# Mutating a minibinder against a HicA family toxin

The target is a type II toxin-antitoxin system HicA family toxin from a Saprospiraceae bacterium.

Target sequence: MSNKEKANIKTLVGEIHSLGYRVIFEKGNFQSGHCIVLDRKVIVINKFLSDKVKVLTLKDLLYQIRKEESGRGKFSVPN

Starting binder sequence: QNPISRAQRGFARRIARIDRPDILRAFRSGKRPSEIRWRFNFAGQEPTRQQQQQLQQEAQENMEELLAEDAAQQ

The two are predicted to dock like this:
Amino acid sequence: MSNKEKANIKTLVGEIHSLGYRVIFEKGNFQSGHCIVLDRKVIVINKFLSDKVKVLTLKDLLYQIRKEESGRGKFSVPN
Amino acid sequence: QNPISRAQRGFARRIARIDRPDILRAFRSGKRPSEIRWRFNFAGQEPTRQQQQQLQQEAQENMEELLAEDAAQQ
Repeated sequence: MSNKEKANIKTLVGEIHSLGYRVIFEKGNFQSGHCIVLDRKVIVINKFLSDKVKVLTLKDLLYQIRKEESGRGKFSVPN
Repeated sequence: QNPISRAQRGFARRIARIDRPDILRAFRSGKRPSEIRWRFNFAGQEPTRQQQQQLQQEAQENMEELLAEDAAQQ
């Protein structure tokens, strides 16, 4: 179970990297999220989360990121 | 009216410190804390405009703390 989740995490992080995001696992009492600051794209995942929850969190953040990028694609079109 | 949660505030406080080298580099190149734009998102919760402003303020306050700490080390 844990090995499957770790493999999923690696795959999800790779996809997020390909979209220009830096993924950071950090200890602390905070909600995992992503932000854009300056020209940088950053995701911070709470390291205390179980591997299963990390997978779900990364999937949700990746969905949000892809939705933003997809909207930009349509917006930037010359028709 | 919909204040950010403690956990969301925690994220904003950490991101400024995680990016500390790049944030300080921007300040040394002439940027001011008010010129740094932040846009936040969280798993399962998209912040409202008011919540984005609160998160922005938290990050800015932490950037000011970073500047003070950096100056004290000079």

Every structure and outcome here was computed from models of the interface, and none was measured.

## 1. Asn41→Gly

In the binder's strand, Asn41 made a backbone hydrogen bond with target His34, while also resting against that residue and hydrogen-bonding to target Glu68.

The mutation was predicted to strengthen binding, and this variant became the baseline, the design on which later mutations were built. Glycine kept the backbone bond, binder Arg39 formed a salt bridge with Glu68, and binder Gln8 and Phe42 gained contact with target Gln31 and Gly33, respectively. Removing the side chain may have let its neighbours settle closer.

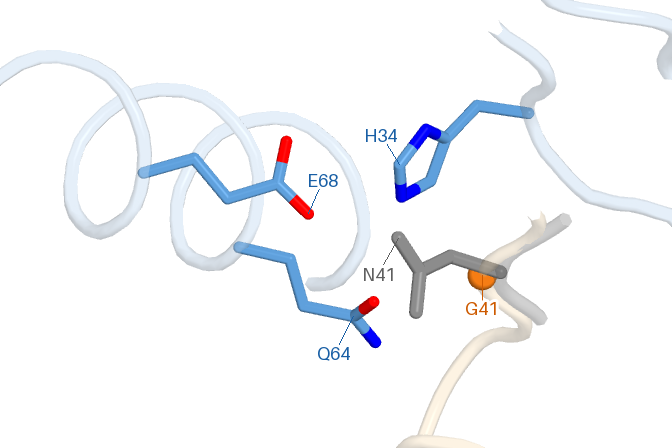
Asn41→Gly near target His34, Gln64 and Glu68, with the old side chain gray, the new one orange and target residues blue. Each close-up shows one of several predicted models, with close polar atoms joined by dashes; the text counts only contacts that most of the models share.

## 2. Arg37→Met, Phe40→Arg and Phe42→Glu

The binder's loop residue Arg37 only grazed the target. In its strand, Phe40 lay against target Cys35, while Phe42 contacted target Gln31 and Gly33 and hydrogen-bonded through its backbone to Gln64.

This variant was predicted to weaken binding severely, and no reliable complex emerged. Putting charges where two aromatic rings had packed is a plausible cause, though no mutation was isolated.

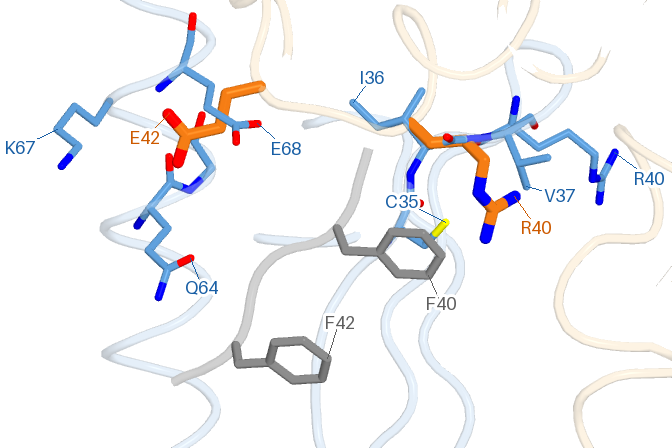
Phe42→Glu and Phe40→Arg overlaid on the baseline's pose, near target Cys35, Gln64 and Glu68.

## 3. Ile18→Tyr and Phe40→Leu

Ile18, in the binder's first helix, sat against the nonpolar target residues Ile24 and Val44. Binder Phe40 covered target Cys35.

Predicted binding fell sharply. The binder docked differently, with Tyr18 lacking any consistent partner and Leu40 just brushing target Ser32 and Gly33. Tyrosine may have been too bulky for its patch, or leucine a poor substitute for a flat ring.

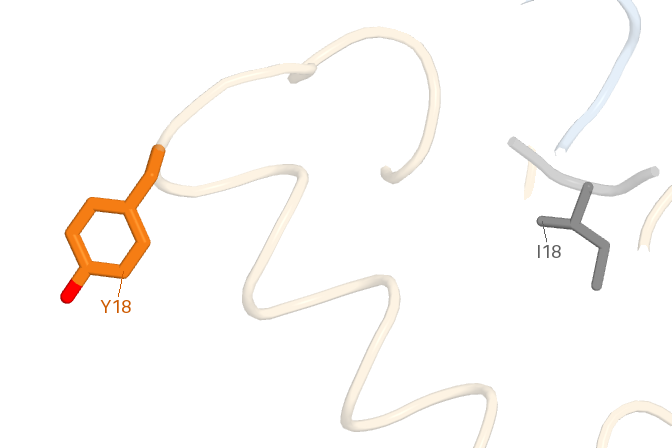
Ile18→Tyr, with the old binder overlaid on the variant's pose.

## 4. Phe11→Pro and Glu46→Phe

From the first helix, binder Phe11 reached target Phe30, Gly33, His34, Cys35 and Val44. Binder Glu46, in a loop, formed a salt bridge with target Lys67.

The pair was predicted to weaken binding greatly, leaving the binder's placement uncertain. Proline lacks a backbone NH and tends to disrupt helices, and it could hardly have filled the ring's space. Losing the salt bridge may also have mattered.

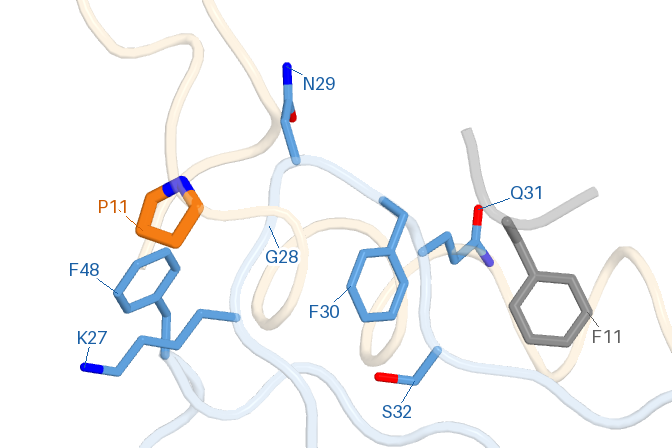
Phe11→Pro overlaid on the baseline's pose, near target Phe30, Gln31 and Ser32.

## 5. Gln8→Ser and Phe42→Thr

Binder Gln8, in the first helix, and Phe42, in the strand, both leaned against Gln31 in a target loop.

A large loss of binding was predicted, with no dependable docking arrangement. Both replacements were smaller, so together they may have left that loop poorly supported.

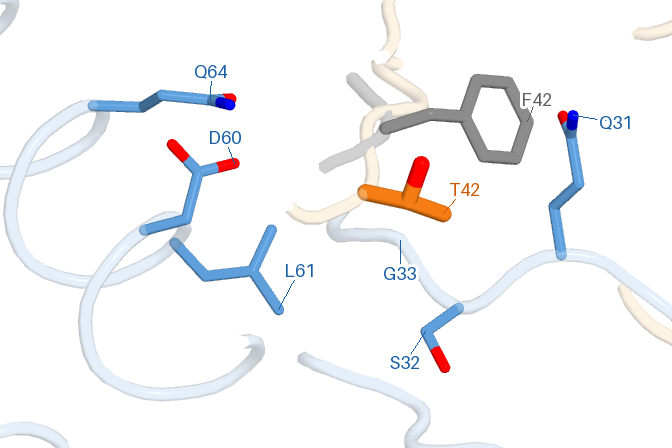
Phe42→Thr near target Gln31, Gly33 and Gln64.

## 6. Ile36→Leu and Ala43→Tyr

These mutations fell in binder loops. Ile36 touched target Leu38, and Ala43 nestled against Asp60 and Leu61 on a target helix.

Binding was predicted to become much weaker. The binder shifted, both new residues made only glancing contacts, and binder Ala7 lost its hold on target Phe30 and Gln31. Tyrosine may have overfilled a space suited to a methyl group, though the leucine could share the blame.

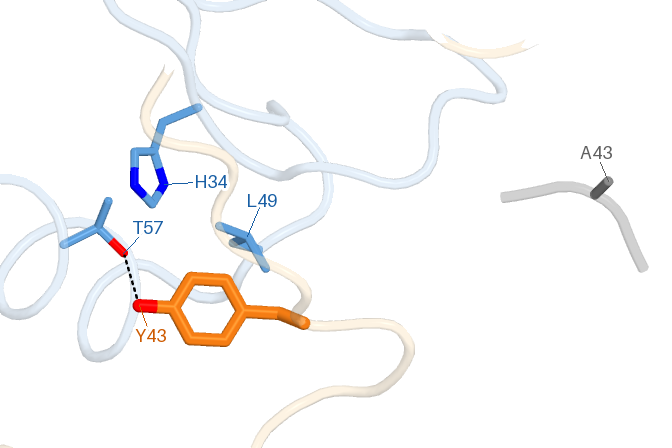
Ala43→Tyr near target His34, Leu49 and Thr57, with the old binder overlaid on the variant's pose.

## 7. Phe42→Leu

This variant changed only binder Phe42, whose contacts were with target Gln31, Gly33 and Gln64.

The mutation was predicted to weaken binding drastically. Leu42 merely skimmed Gln31, and as the binder moved, its Ala7 and Gln8 lost that residue too. New contacts elsewhere, including a salt bridge from binder Arg37 to target Glu68, did not compensate. The position apparently needed phenylalanine's shape as well as its hydrophobicity.

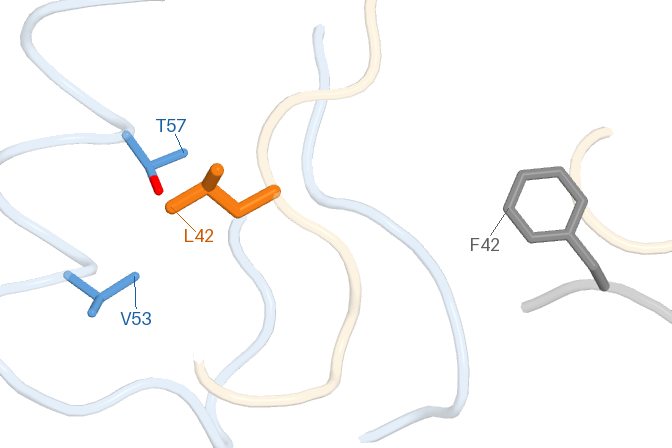
Phe42→Leu near target Val53 and Thr57, with the old binder overlaid on the variant's pose.

## 8. Phe11→Val and Gly41→Tyr

Binder Phe11 spanned the target surface from Phe30 to Val44, and binder Gly41 paired with the backbone of target His34.

The prediction was for far weaker binding, without a trustworthy pose. Valine may have left a cavity beneath the helix, while tyrosine may have crowded the paired strands.

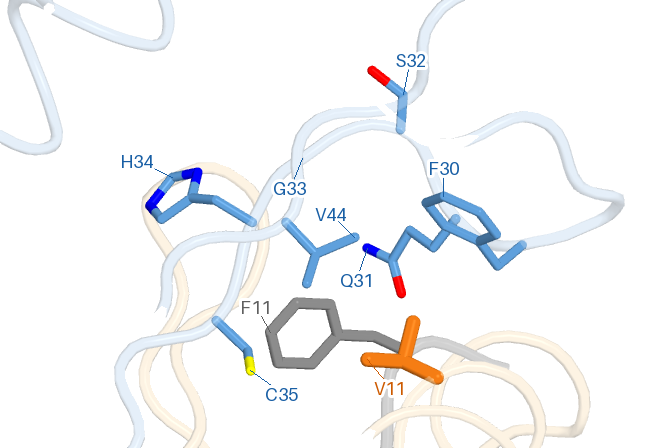
Phe11→Val near target Phe30, His34, Cys35 and Val44.

## 9. Ala7→Gly, Arg14→Tyr and Glu46→Gln

In the first helix, binder Ala7 touched target Phe30 and Gln31 and shared a backbone hydrogen bond with the latter. Binder Arg14 lay against Phe30 and formed a salt bridge with target Glu26, as binder Glu46 did with target Lys67.

Together these were predicted to weaken binding heavily, and the complex could not be modelled with confidence. The mutations removed the charges behind both salt bridges and introduced a flexible glycine into a helix, any of which could have contributed.

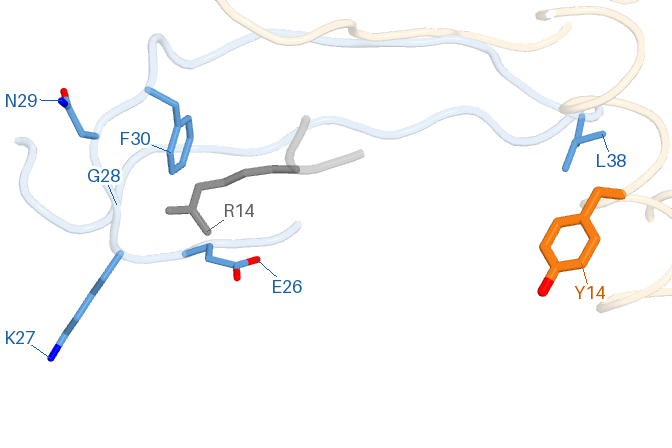
Arg14→Tyr overlaid on the baseline's pose, near target Glu26 and Phe30.

## 10. Ile15→Thr, Asp22→Gln and Phe42→Trp

Along the first helix, binder Ile15 contacted target Cys35 and Val42, and binder Asp22 formed a salt bridge with target Arg40. Binder Phe42 rested beside target Gln31.

Predicted binding dropped steeply, and no convincing pose was found. Threonine brought a hydroxyl to a nonpolar patch, glutamine removed a complementary charge, and tryptophan enlarged the ring. Their effects could not be separated.

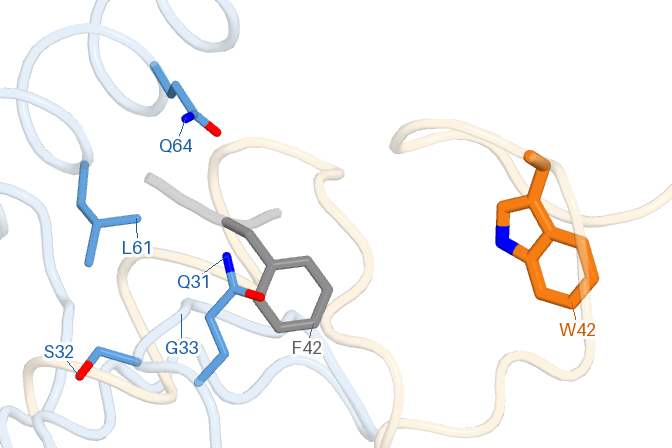
Phe42→Trp overlaid on the baseline's pose, near target Gln31, Gly33 and Leu61.

## 11. Trp38→Leu and Gln45→Asn

Trp38, in the loop before the binder's strand, lay against target Cys35 and Val37. Gln45, in the loop after it, had only marginal contact with target Gln64.

This variant was predicted to strengthen binding and became the baseline. Leu38 retained both contacts, and Asn45 lightly touched target Gln31. Binder Ile15 reached Val37 and binder Arg37 gained a backbone hydrogen bond with target Leu38, although binder Phe42 lost target Gly33. The smaller leucine may have allowed a closer fit, but neither mutation was tested alone.

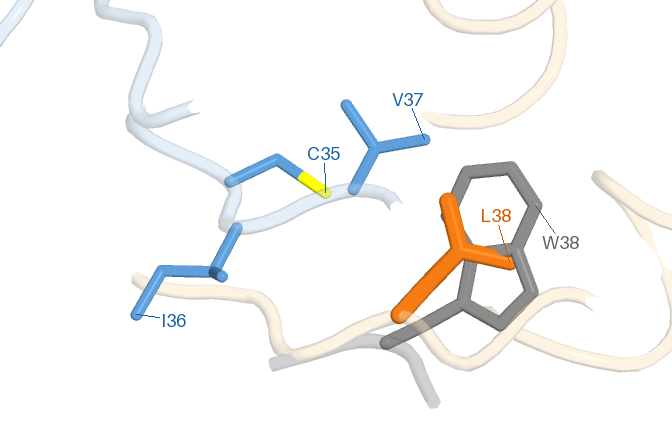
Trp38→Leu near target Cys35, Ile36 and Val37.

## 12. Ser5→Thr

Ser5, in a loop near the binder's N-terminus, sat just within reach of target Gln31.

Predicted binding was essentially unchanged, so the baseline kept serine. Threonine made the same faint contact, suggesting that an extra methyl group had little to do at this edge of the interface.

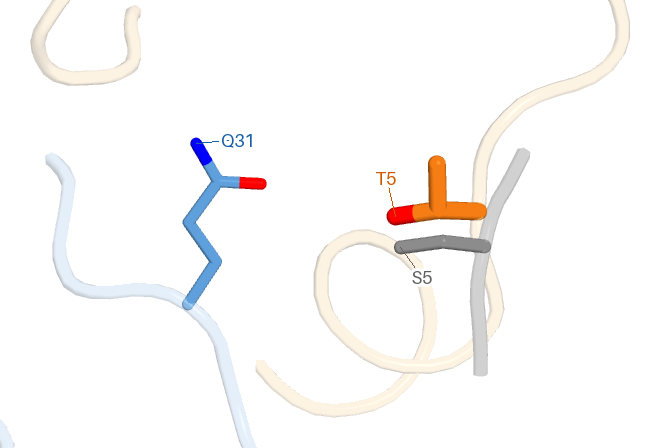
Ser5→Thr near target Gln31.

## 13. Ala7→Arg

Binder Ala7 fitted against target Phe30 and Gln31, with a backbone hydrogen bond to Gln31.

Arginine was predicted to weaken binding greatly. It hydrogen-bonded to Gln31 but lost alanine's close contacts. The binder slid, its Phe11 left target Gly33, His34 and Cys35, and its Arg20 approached the like-charged target Arg22. In this sequence, the long side chain seemed to be accommodated at the expense of the central packing.

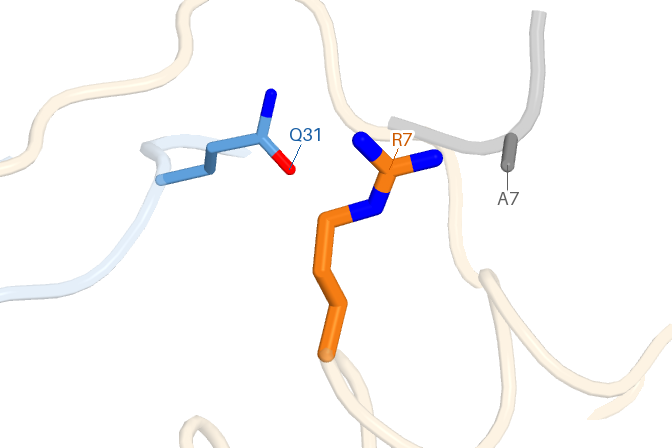
Ala7→Arg near target Gln31, with the old binder overlaid on the variant's pose.

## 14. Ala7→Val, Arg14→Tyr and Arg39→Gln

Binder Ala7 and Arg14 both touched target Phe30. In the strand, binder Arg39 paired with the backbone of target Ile36 and formed a salt bridge with Glu68, while lying near the positively charged target Arg72.

Much weaker binding was predicted, and the model settled on no reliable arrangement. Glutamine gave up the salt bridge, and the other mutations may have disturbed the fit around Phe30.

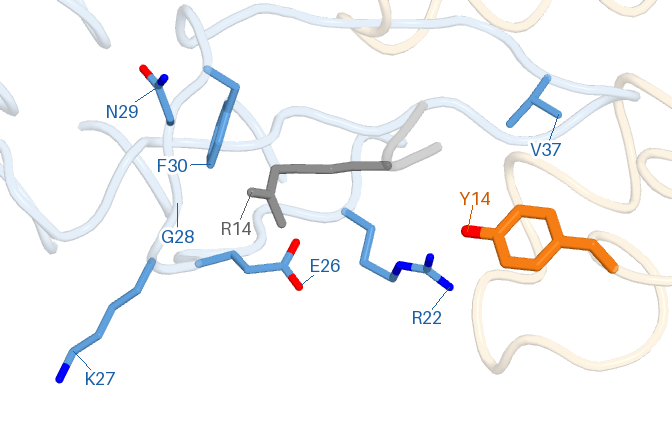
Arg14→Tyr overlaid on the baseline's pose, near target Glu26 and Phe30.

## 15. Phe42→Leu

In the current baseline, binder Phe42 still lay against target Gln31 and made its backbone hydrogen bond to Gln64.

Leucine was again predicted to weaken binding severely, this time with no credible pose. Seeing this in a second background supported the inference that the ring itself mattered.

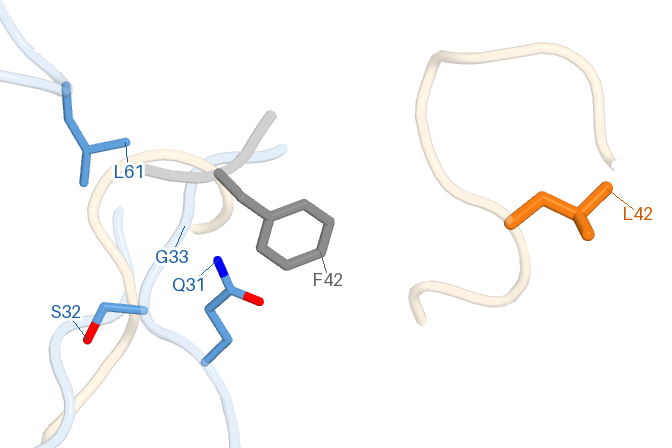
Phe42→Leu overlaid on the baseline's pose, near target Gln31, Gly33 and Leu61.

## 16. Phe11→Trp and Phe40→Met

The binder's Phe11 and Phe40 converged on target Cys35, with Phe11 also touching Phe30, Gly33, His34 and Val44.

This combination was predicted to weaken binding by a wide margin. Trp11 hydrogen-bonded to the backbone of target Gln31 but lost Phe30 and Val44, and Met40 moved from Cys35 to Gln31. The displaced binder also lost its Ala7 contacts. Keeping both positions hydrophobic was apparently insufficient when their shapes changed.

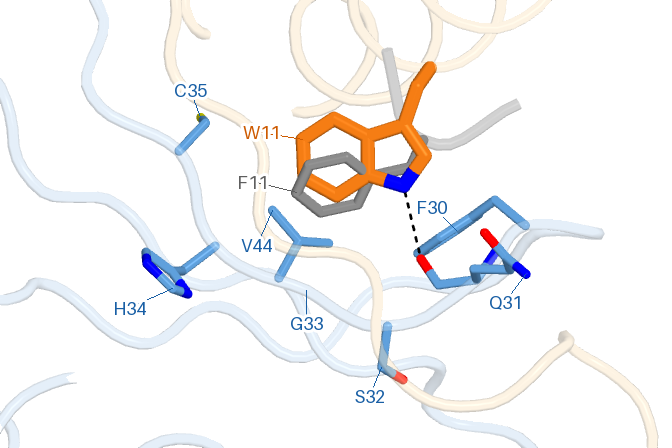
Phe11→Trp near target Phe30, Gln31, Cys35 and Val44.

## 17. Arg14→Ile, Leu38→Trp and Gly41→Asn

Binder Arg14 touched target Phe30, binder Leu38 covered target Cys35 and Val37, and binder Gly41 paired with target His34. The last two mutations restored starting residues.

The variant was predicted to weaken binding. Ile14 contacted target Glu26 and Phe30, Asn41 leaned on His34, and Trp38 reached only Val37. The contacts that binder Ile15 and Arg37 had gained in variant 11 disappeared. This was consistent with smaller residues suiting positions 38 and 41, though Ile14 may have contributed.

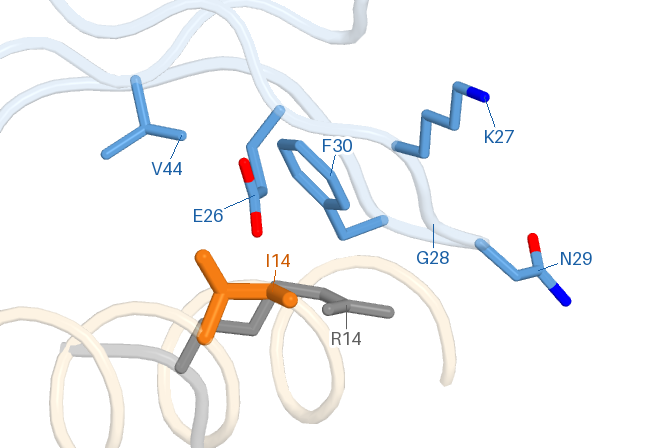
Arg14→Ile near target Glu26, Phe30 and Val44.

## 18. Ile23→Asn and Gly44→Leu

Ile23, in the binder's first helix, grazed target Val37 and Leu38. Gly44, in a binder loop, made a backbone hydrogen bond to target Asp60.

A major weakening of binding was predicted, with the pose left unresolved. Glycine permits backbone angles that leucine disfavors, so the loop may have been distorted. The polar asparagine could also have unsettled the binder's own packing.

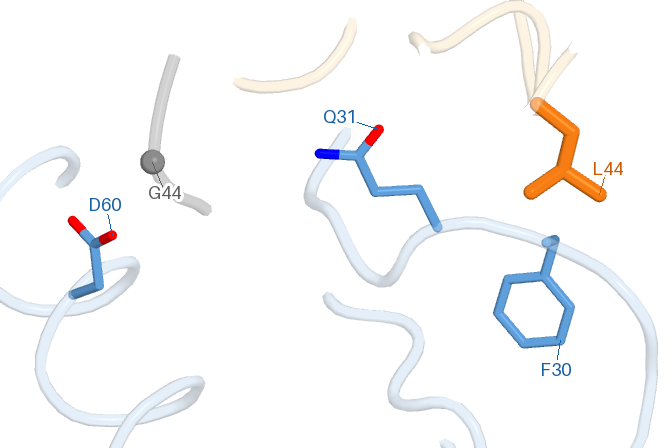
Gly44→Leu overlaid on the baseline's pose, near target Phe30, Gln31 and Asp60.

## 19. Ala7→Arg, Asp19→Leu and Gln73→Ala

In the first helix, binder Ala7 sat against target Phe30 and Gln31, and binder Asp19 formed a salt bridge with target Arg22. Gln73, in the binder's second helix, had no consistent target contact.

These mutations were predicted to strengthen binding greatly, and all were kept. Arg7 preserved alanine's contacts and added a hydrogen bond to the backbone of Phe30. Leu19 traded the salt bridge for packing against target Arg40 and Val42, while Ala73 stayed clear of the target. Binder Ala43 gained a backbone bond with target Ser32, though some contacts of binder Arg14, Ile15 and Arg37 were lost.

Ala7→Arg alone had fared badly on this same baseline, so its effect appeared to depend on its companions. Leu19 may have steadied the helix enough for arginine to fit, but no variant isolated it.

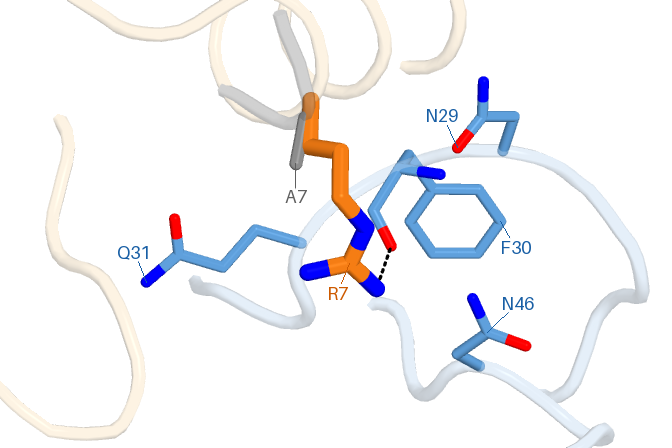
Ala7→Arg near target Asn29, Phe30, Gln31 and Asn46.

## The final design

Variant 19 was the best overall, with a confidently modelled interface and far stronger predicted binding than the starting binder. It carried Ala7→Arg, Asp19→Leu, Trp38→Leu, Asn41→Gly, Gln45→Asn and Gln73→Ala.

Final sequence: QNPISRRQRGFARRIARILRPDILRAFRSGKRPSEIRLRFGFAGNEPTRQQQQQLQQEAQENMEELLAEDAAAQ

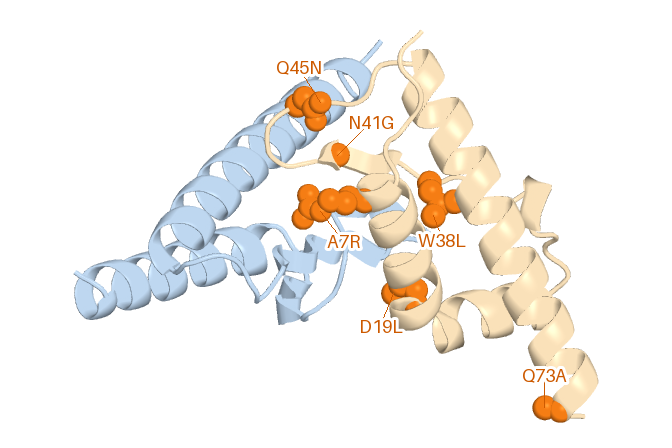
The final complex, with the target pale blue, the binder pale orange and side chains that differ from the start shown as orange spheres.

## What this target wants from a binder

The predictions favor a helix lying across the target's nonpolar strand surface. Binder Phe11 sat centrally, against target Phe30, Cys35 and Val44, while aliphatic side chains at binder positions 15, 18 and 19 covered target Ile24, Val42 and Val44. Around this core, binder Arg14, Asp22 and Arg39 complemented the charges of target Glu26, Arg40 and Glu68.

They also favor a binder strand that pairs with the backbone of target His34 and Ile36, with glycine at binder position 41 and phenylalanine at 40 and 42. The evidence was most direct for Gly41 and Phe42, each tested by a single mutation. In the flanking loops, the models preferred a compact hydrophobe at binder position 38 and small residues at 43 and 44, although those positions changed only alongside others.

The predictions argue against replacing binder Phe11, Phe40 or Phe42, even with other hydrophobic residues, and against adding bulk at binder positions 41, 43 or 44. Position 7 needs to stay snug against target Phe30 and Gln31, which alanine managed and arginine achieved only together with Leu19 and Ala73.